Client: How can a small helical binder cover a surface where aromatic and aliphatic side chains lie beside charged ones? That is the problem on NADH-quinone oxidoreductase subunit C from Methanomicrobiales.

The target is: MMEPQTIVEITIGDVIPKAEQAKKDGHRLVLMSCTKIEDTFEIVYTYEKNLKLANYRITVKQEDEIPSISGIYWGSFVYENEINDLYGLNVKGINIDFKGTFFQTSVKHPFNVTITRGDDACQNR

The starting 64-residue minibinder is: GLTVEELLKKIIKLMKQRLKDVKKYLPKNSEIYKKQIKFIKFFIKKFEKALKEVEKKGVKLSFN

A model of the two together, with the target as the first chain:
Amino acid sequence: MMEPQTIVEITIGDVIPKAEQAKKDGHRLVLMSCTKIEDTFEIVYTYEKNLKLANYRITVKQEDEIPSISGIYWGSFVYENEINDLYGLNVKGINIDFKGTFFQTSVKHPFNVTITRGDDACQNR
Amino acid sequence: GLTVEELLKKIIKLMKQRLKDVKKYLPKNSEIYKKQIKFIKFFIKKFEKALKEVEKKGVKLSFN
């Protein structure tokens, strides 16, 4: 049985420390979701441990730079590329960055992927 | 490094896990549930198709 979701508002500056604390505490990253509200965007980071959710929200404008959590939760790149592609937002430092082509994967348009880490430290999934 | 095939397989696995989590944790009558289900199914189908095409031709990713 899922408990009702509570959402805690945090700042952009809290994004990395919260992801680090969640990882240290043994949480999984379940979802990143984005909703456009008038001229702002709400991004919710949903973490889970022992069937309980912890939801943290940032509210950003189109031009704001948002740090990627893919250095902490490797698989976050799927959400972060999705958010950048769909909303034109600026999640920066994504470990596997499709650079706006996440929805364009075909034989005629191979991936243009940039990896921001050049070593073997990406094995934390 | 990861090949394009390996990366696509990992993405598909992540999306399938995302589907399970959405079905488990989000209210099924909510708009966010419906939106997430549509997005996830679209991405799984798209990346599975891309994986089949890449397996026929072989494409490598470059990692730094």
């Amino acid at each position: 049985m899922m408990e009702p979701q509570t959402i805690v508002e945090i700042t952009i500056g809290d994004v990395i420390p919260k992801a680090e604390q969640a990882k240290k505490d043994g949480h999984r990253l379940v979802l990143m979701s984005c909703t456009k509200i008038e001229d702002t965007f709400e991004i919710v980071y949903t973490y889970e441990k022992n069937l309980k959710l912890a939801n943290y929200r940032i509210t950003v404008k189109q031009e704001d730079e948002i740090p990627s959590i893919s250095g902490i939760y490797w698989g976050s790149f799927v959400y972060e590329n999705e958010i950048n592609d769909l909303y034109g937002l600026n999640v920066k430092g994504i470990n596997i960055d499709f650079k706006g082509t996440f929805f364009q994967t075909s034989v005629k348009h191979p991936f243009n992927v940039t990896i921001t880490r050049g070593d073997d430290a990406c094995q934390n999934r | 490094g990861l090949t394009v095939e390996e990366l696509l397989k990992k993405i598909i696995k992540l999306m399938k896990q995302r589907l399970k989590d959405v079905k488990k944790y989000l209210p099924k009558n909510s708009e966010i549930y419906k939106k997430q289900i549509k997005f996830i199914k679209f991405f799984i189908k798209k990346f599975e198709k891309a994986l089949k095409e890449v397996e026929k031709k072989g494409v490598k990713l470059s990692f730094n």

Consultant: It has to bury greasy surface while leaving polar groups with partners or water. Every structure and binding effect here is a computational judgment from a predicted interface, with nothing measured. Each mutant is built from and compared with the best binder so far, the working design.

Client: Does L14M/Q36T/F43R sacrifice binding strength?

Consultant: Yes, predicted strength falls sharply, and no reliable binding arrangement emerges. Originally, L14 in helix 1 rests on target W74, G75 and F77. In helix 2, Q36 meets target L31, and F43 meets target E82, F102 and F103. Arginine may suit those rings poorly, but its effect isn't isolated.

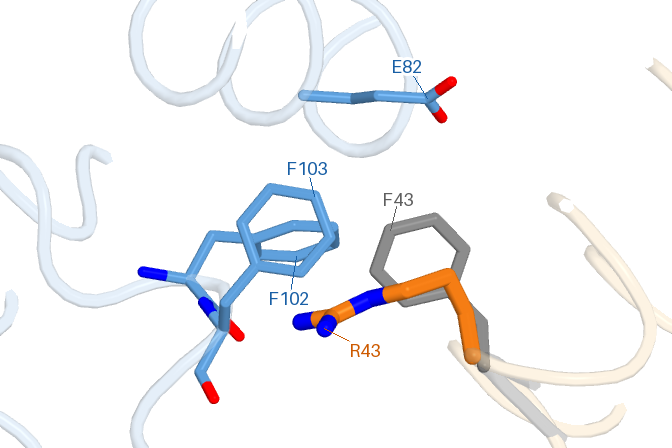
F43R is overlaid on the earlier pose, with the old side chain gray, the new orange, and target E82, F102 and F103 blue. Here and below, any dashes link polar atoms that lie close in one sampled model; the discussion ignores those that don't recur across predictions.

Client: Is M15Y harmful or helpful to the complex?

Consultant: Very helpful, the prediction says. In helix 1, tyrosine keeps methionine's contacts with target V78 and F102 and adds packing and a hydrogen bond to E82. That apparently outweighs a few contacts lost as the binder shifts. This becomes the working design.

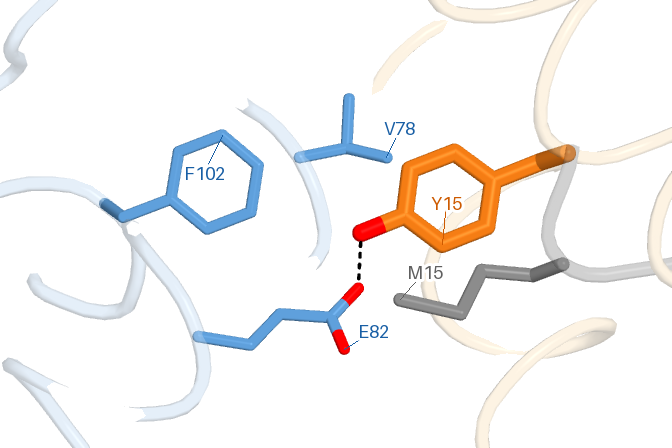
M15Y is shown with target V78, E82 and F102.

Client: How does R18E/F39M/F43R stack up against it?

Consultant: Behind on predicted binding. Position 18 trades its salt bridge with target E82 for a like charge nearby, and 39 loses target E82, L86 and F103. The new R43 pairs with that glutamate, apparently without making up the difference.

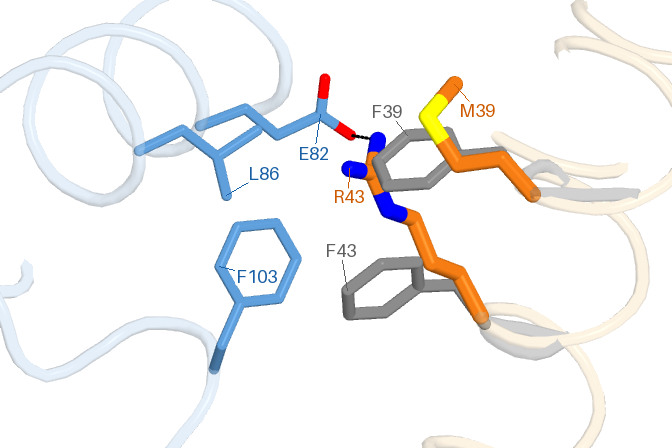
F43R and F39M appear by target E82, L86 and F103, with the old binder overlaid on the new pose.

Client: Does Y25F/F39L/E55K/V59I cost binding strength?

Consultant: No, predicted strength improves, and all four carry forward. In helix 1, F25 adds target L51 to its contacts with E48 and L53. L39 keeps target L86 and F103 but leaves E82, while 55 and 59 make no lasting contact. The shifted binder also brings Q36 against target L31. No single replacement can take the credit.

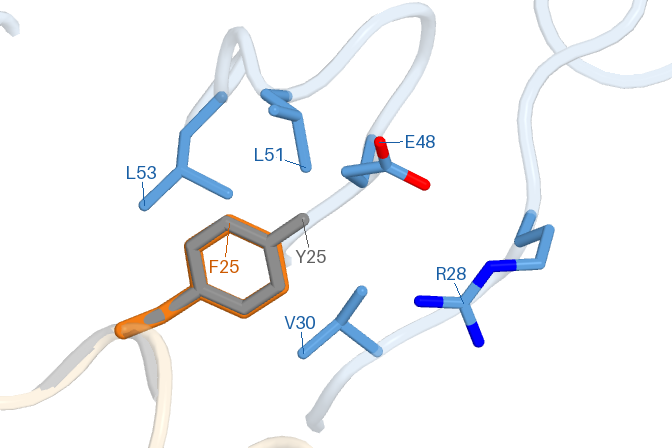
Y25F appears by target E48, L51 and L53, with the old binder overlaid on the new pose.

Client: Does Q36F/F43H/E53F harm or help?

Consultant: It greatly harms the modelled complex. All three positions keep their partners, F36 adds target S33, and H43 hydrogen-bonds to target E82. However, binder R18 loses its salt bridge to that glutamate, possibly a poor exchange.

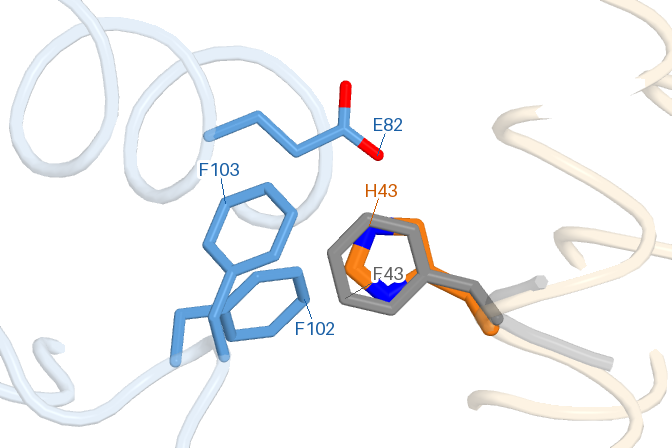
F43H is shown with target E82, F102 and F103.

Client: Where does V4A/K10R/Y15R/F25V stand against the working design?

Consultant: Far behind in the prediction, with no dependable placement. The old residues touch target F111, W74, E82 and L53 respectively, among others, so several footholds may weaken together.

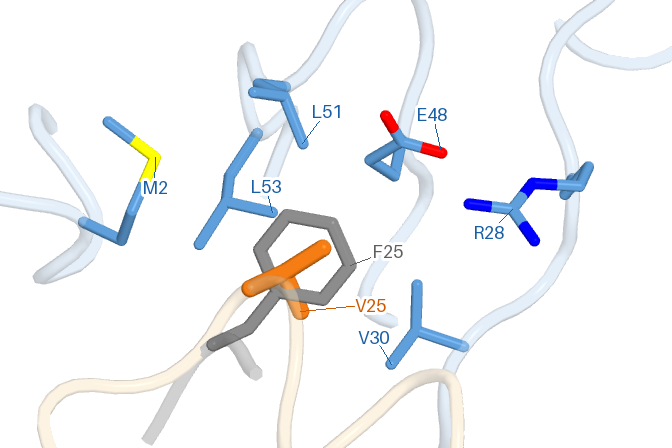
F25V is shown with target E48, L51 and L53.

Client: Does L2Q/L7F/K24A/F25T give up strength?

Consultant: Yes, a large loss is predicted. T25 keeps target L53 but loses E48 and L51, probably for lack of reach, although F7 adds target F77. Positions 2 and 24 have little or no contact to lose.

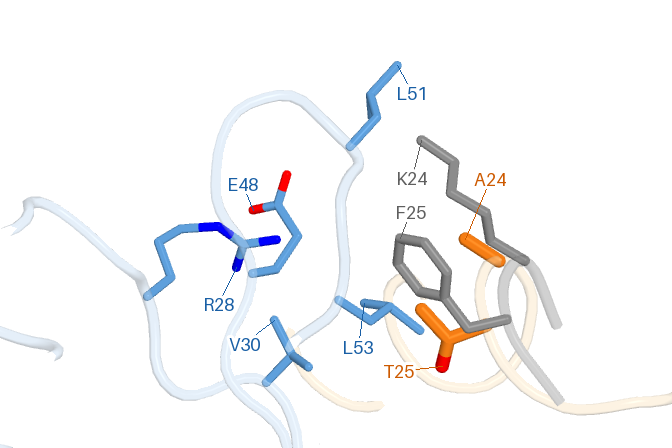
F25T and K24A are shown with target E48, L51 and L53.

Client: Is E6Y/L7Y/R18K/K46Y bad or good for the complex?

Consultant: Very bad, as modelled, and the binder's position becomes uncertain. The replacements disturb L7 on target I96, R18's salt bridge, and K46's hydrogen bonds to the backbone of target F103 and T105. Which matters most is unclear.

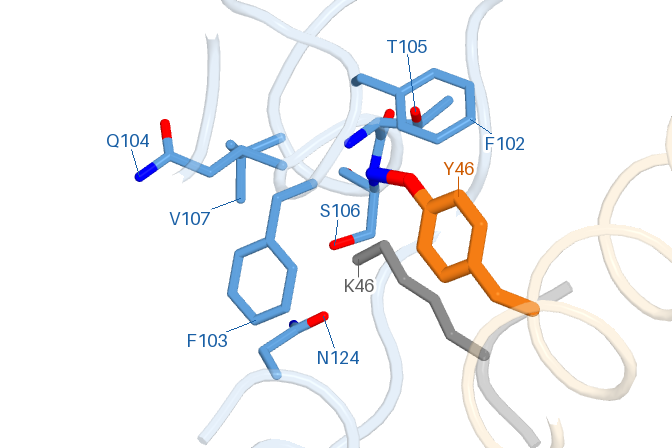
K46Y is shown with target F103, Q104 and T105.

Client: How does L14N/Q36E/F47K compare?

Consultant: Far behind on computed binding. Position 14 leaves target W74, G75 and F77 for V78, suggesting that a small amide covers this aromatic patch poorly. E36 stays on target L31, and K47's new hydrogen bonds to target F102 and T105 don't rescue the mutant.

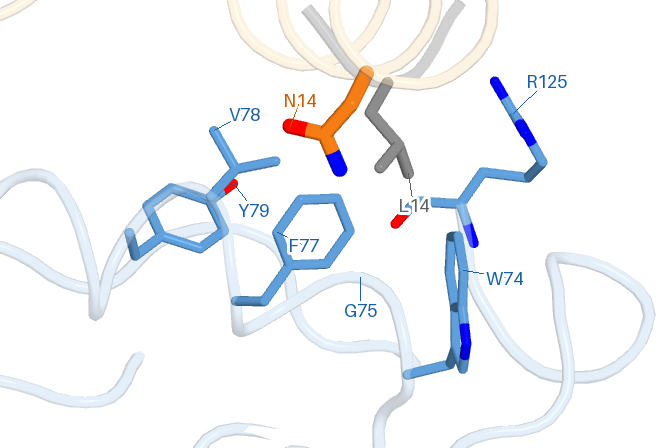
L14N is shown with target W74, G75, F77 and V78.

Client: Does Y15M/F25L/F43P sacrifice affinity?

Consultant: Yes, predicted affinity drops steeply. Positions 15 and 43 both lose target E82 and F102, and 25 exchanges its partners for target V30. Proline may also distort helix 2.

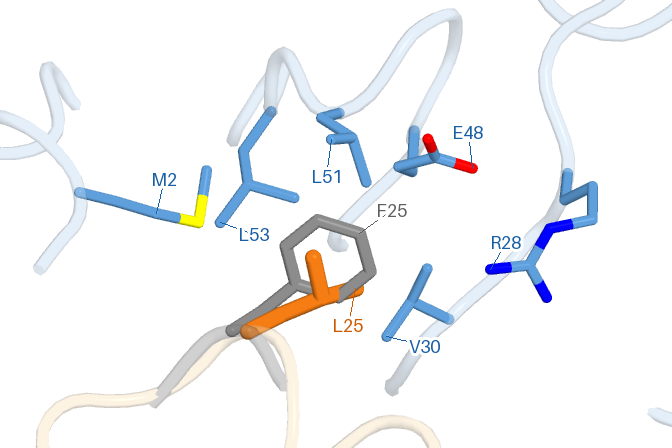
F25L is shown with target V30, E48, L51 and L53.

Client: Is Y15W harmful or helpful?

Consultant: Strongly harmful in the prediction. Tryptophan still meets target V78 and F102 but loses both packing and hydrogen bonding to E82, which binder F43 also leaves. A ring alone seems insufficient, and tyrosine's hydroxyl probably matters.

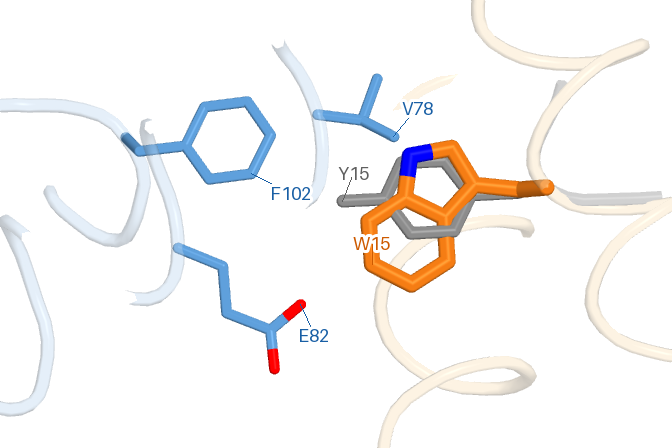
Y15W is shown with target V78, E82 and F102.

Client: How does V4L measure up?

Consultant: Roughly level on predicted binding, so it isn't kept. The binder shifts and this helix 1 position loses target F111, apparently at little cost.

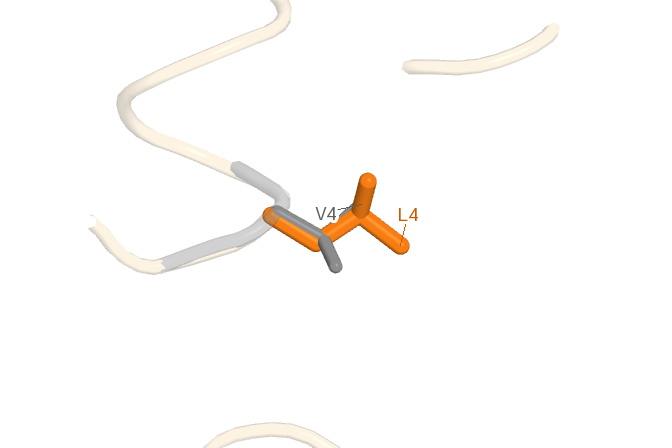
V4L appears with the old binder overlaid on the new pose and no target residue near enough to draw.

Client: Does I32L cost strength?

Consultant: No, predicted strength is about the same, and the working design stays. Either side chain only grazes target L31 and S33 from helix 2.

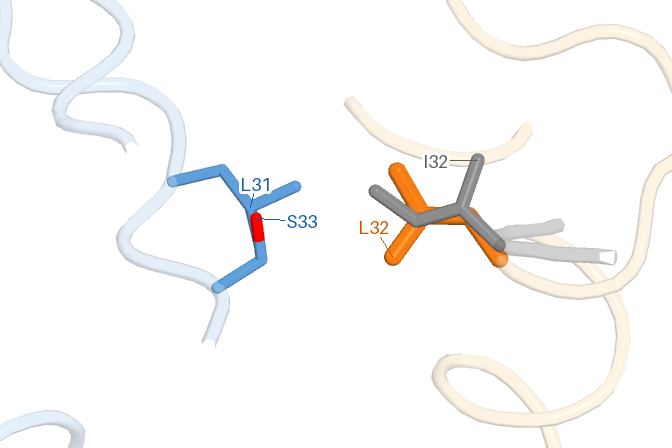
I32L is shown with target L31 and S33.

Client: Does V4L/I32L/A50N hurt or help?

Consultant: It helps the modelled complex, and all three are kept. Where alanine only brushes target V107, N50 reaches from helix 2 to target F111, which L4 also touches. Binder K46 gains a hydrogen bond to target T105. The other two replacements are neutral separately, suggesting that A50N or the combination is responsible.

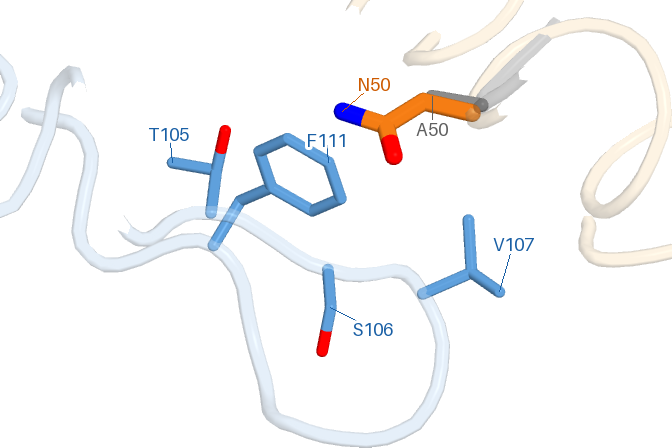
A50N is shown with target T105, V107 and F111.

Client: How does L4T/L14K/D21N/K46Y stack up?

Consultant: Far behind on predicted binding. T4 loses target F111, K14 puts charge beside target W74, and N21 reduces a salt bridge with target R28 to a hydrogen bond. Position 46 trades hydrogen bonds with target F102 and T105 for one with Q104's backbone.

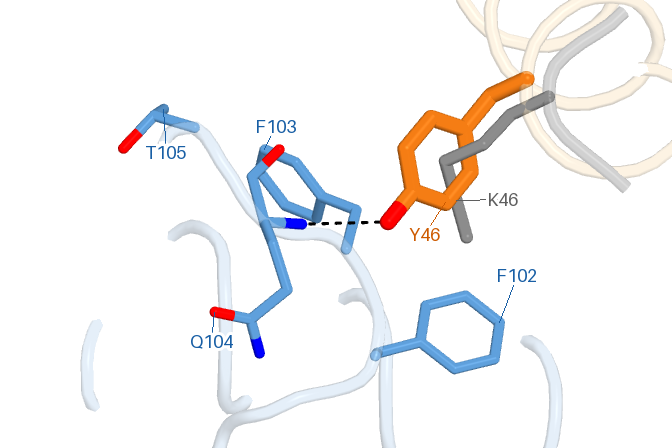
K46Y is shown with target F102, F103, Q104 and T105.

Client: Does Y15F/F43Y/F63W sacrifice strength?

Consultant: Yes, the computed loss is large. Lacking the hydroxyl, F15 loses target E82, while Y43 keeps its partners. Loop position 63 also moves from target V113 and I115 to F98, so the blame may be shared.

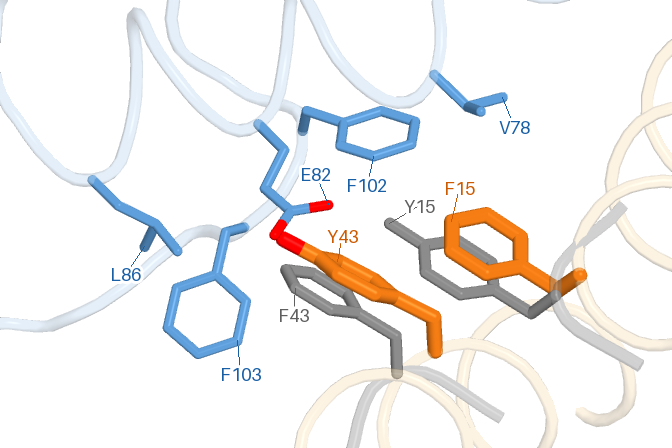
F43Y and Y15F are shown with target V78, E82, F102 and F103.

Client: Is L4F/L7Q/D21E/N50V harmful or helpful?

Consultant: Very harmful, as predicted. F4 keeps target F111, but V50 leaves it and Q7 loses target I96. E21 retains the salt bridge with target R28 but loses V30, and binder K35 and K46 lose hydrogen bonds. Preserving charge seems insufficient when packing erodes.

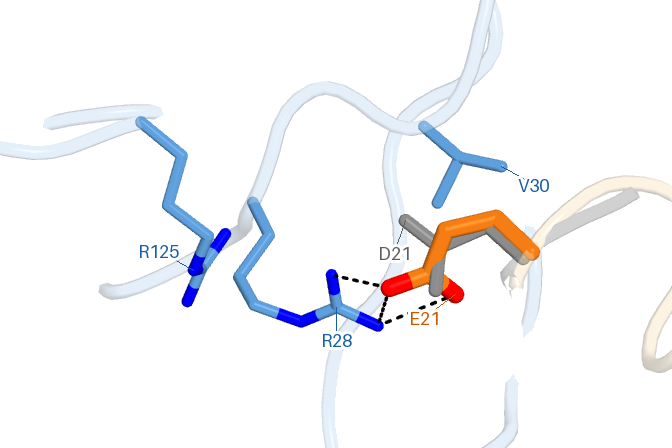
D21E is shown with target R28, V30 and R125.

Client: Where does L14D/F25S/L39N stand?

Consultant: Far behind in the prediction, with no trustworthy placement. Hydrophobic side chains covering target F77, L53 and F103, among others, all become polar, which probably leaves those patches poorly matched.

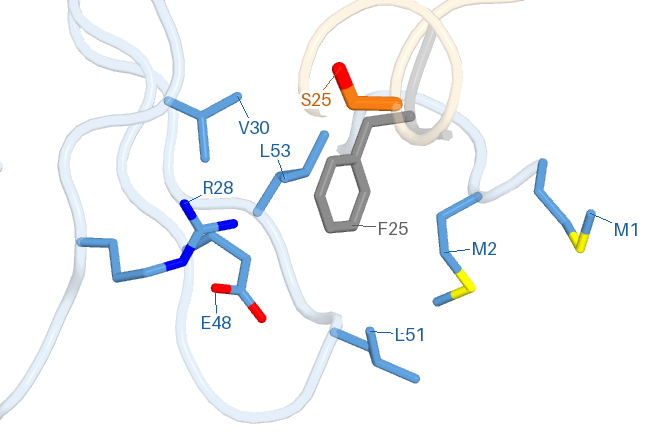
F25S is overlaid on the earlier pose by target M2, V30, E48, L51 and L53.

Client: Which design is best overall?

Consultant: The one with V4L/M15Y/Y25F/I32L/F39L/A50N/E55K/V59I. Its interface is confidently modelled, and its predicted binding is far better than the starting design's.

Its sequence is: GLTLEELLKKIIKLYKQRLKDVKKFLPKNSELYKKQIKLIKFFIKKFEKNLKEVKKKGIKLSFN

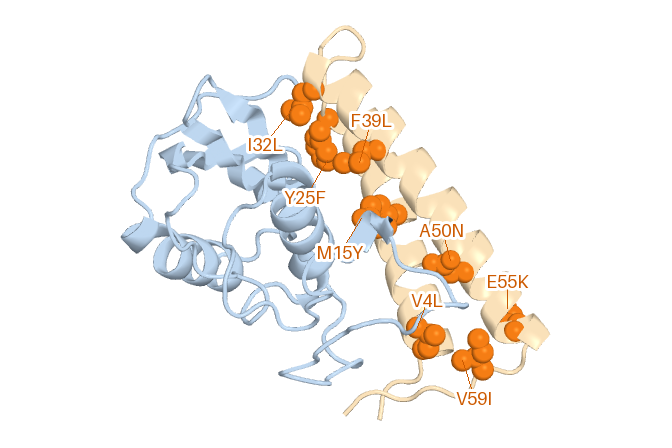
The final complex shows the target pale blue, the binder pale orange, and side chains changed from the start as orange spheres.

Client: What does this target want from a binder?

Consultant: The predictions most clearly favor tyrosine at binder position 15, with its ring on target V78 and F102 and its hydroxyl toward E82. The other preferences are less certain because they come from combined replacements. They include leucine at 7 and 14 for target I96 and F77, phenylalanine at 25 for the patch around target L53, and phenylalanine at 43, supported by leucine at 39, around target F103. Asparagine at 50 appears to suit target F111.

Around that packing, the predictions favor matched polar partners: binder R18 with target E82, binder D21 with target R28, and binder K46 with target T105 and the nearby backbone. They argue against losing the hydroxyl at 15, putting negative charge at 18, shrinking 25, or placing polar or charged side chains at 14 and 43.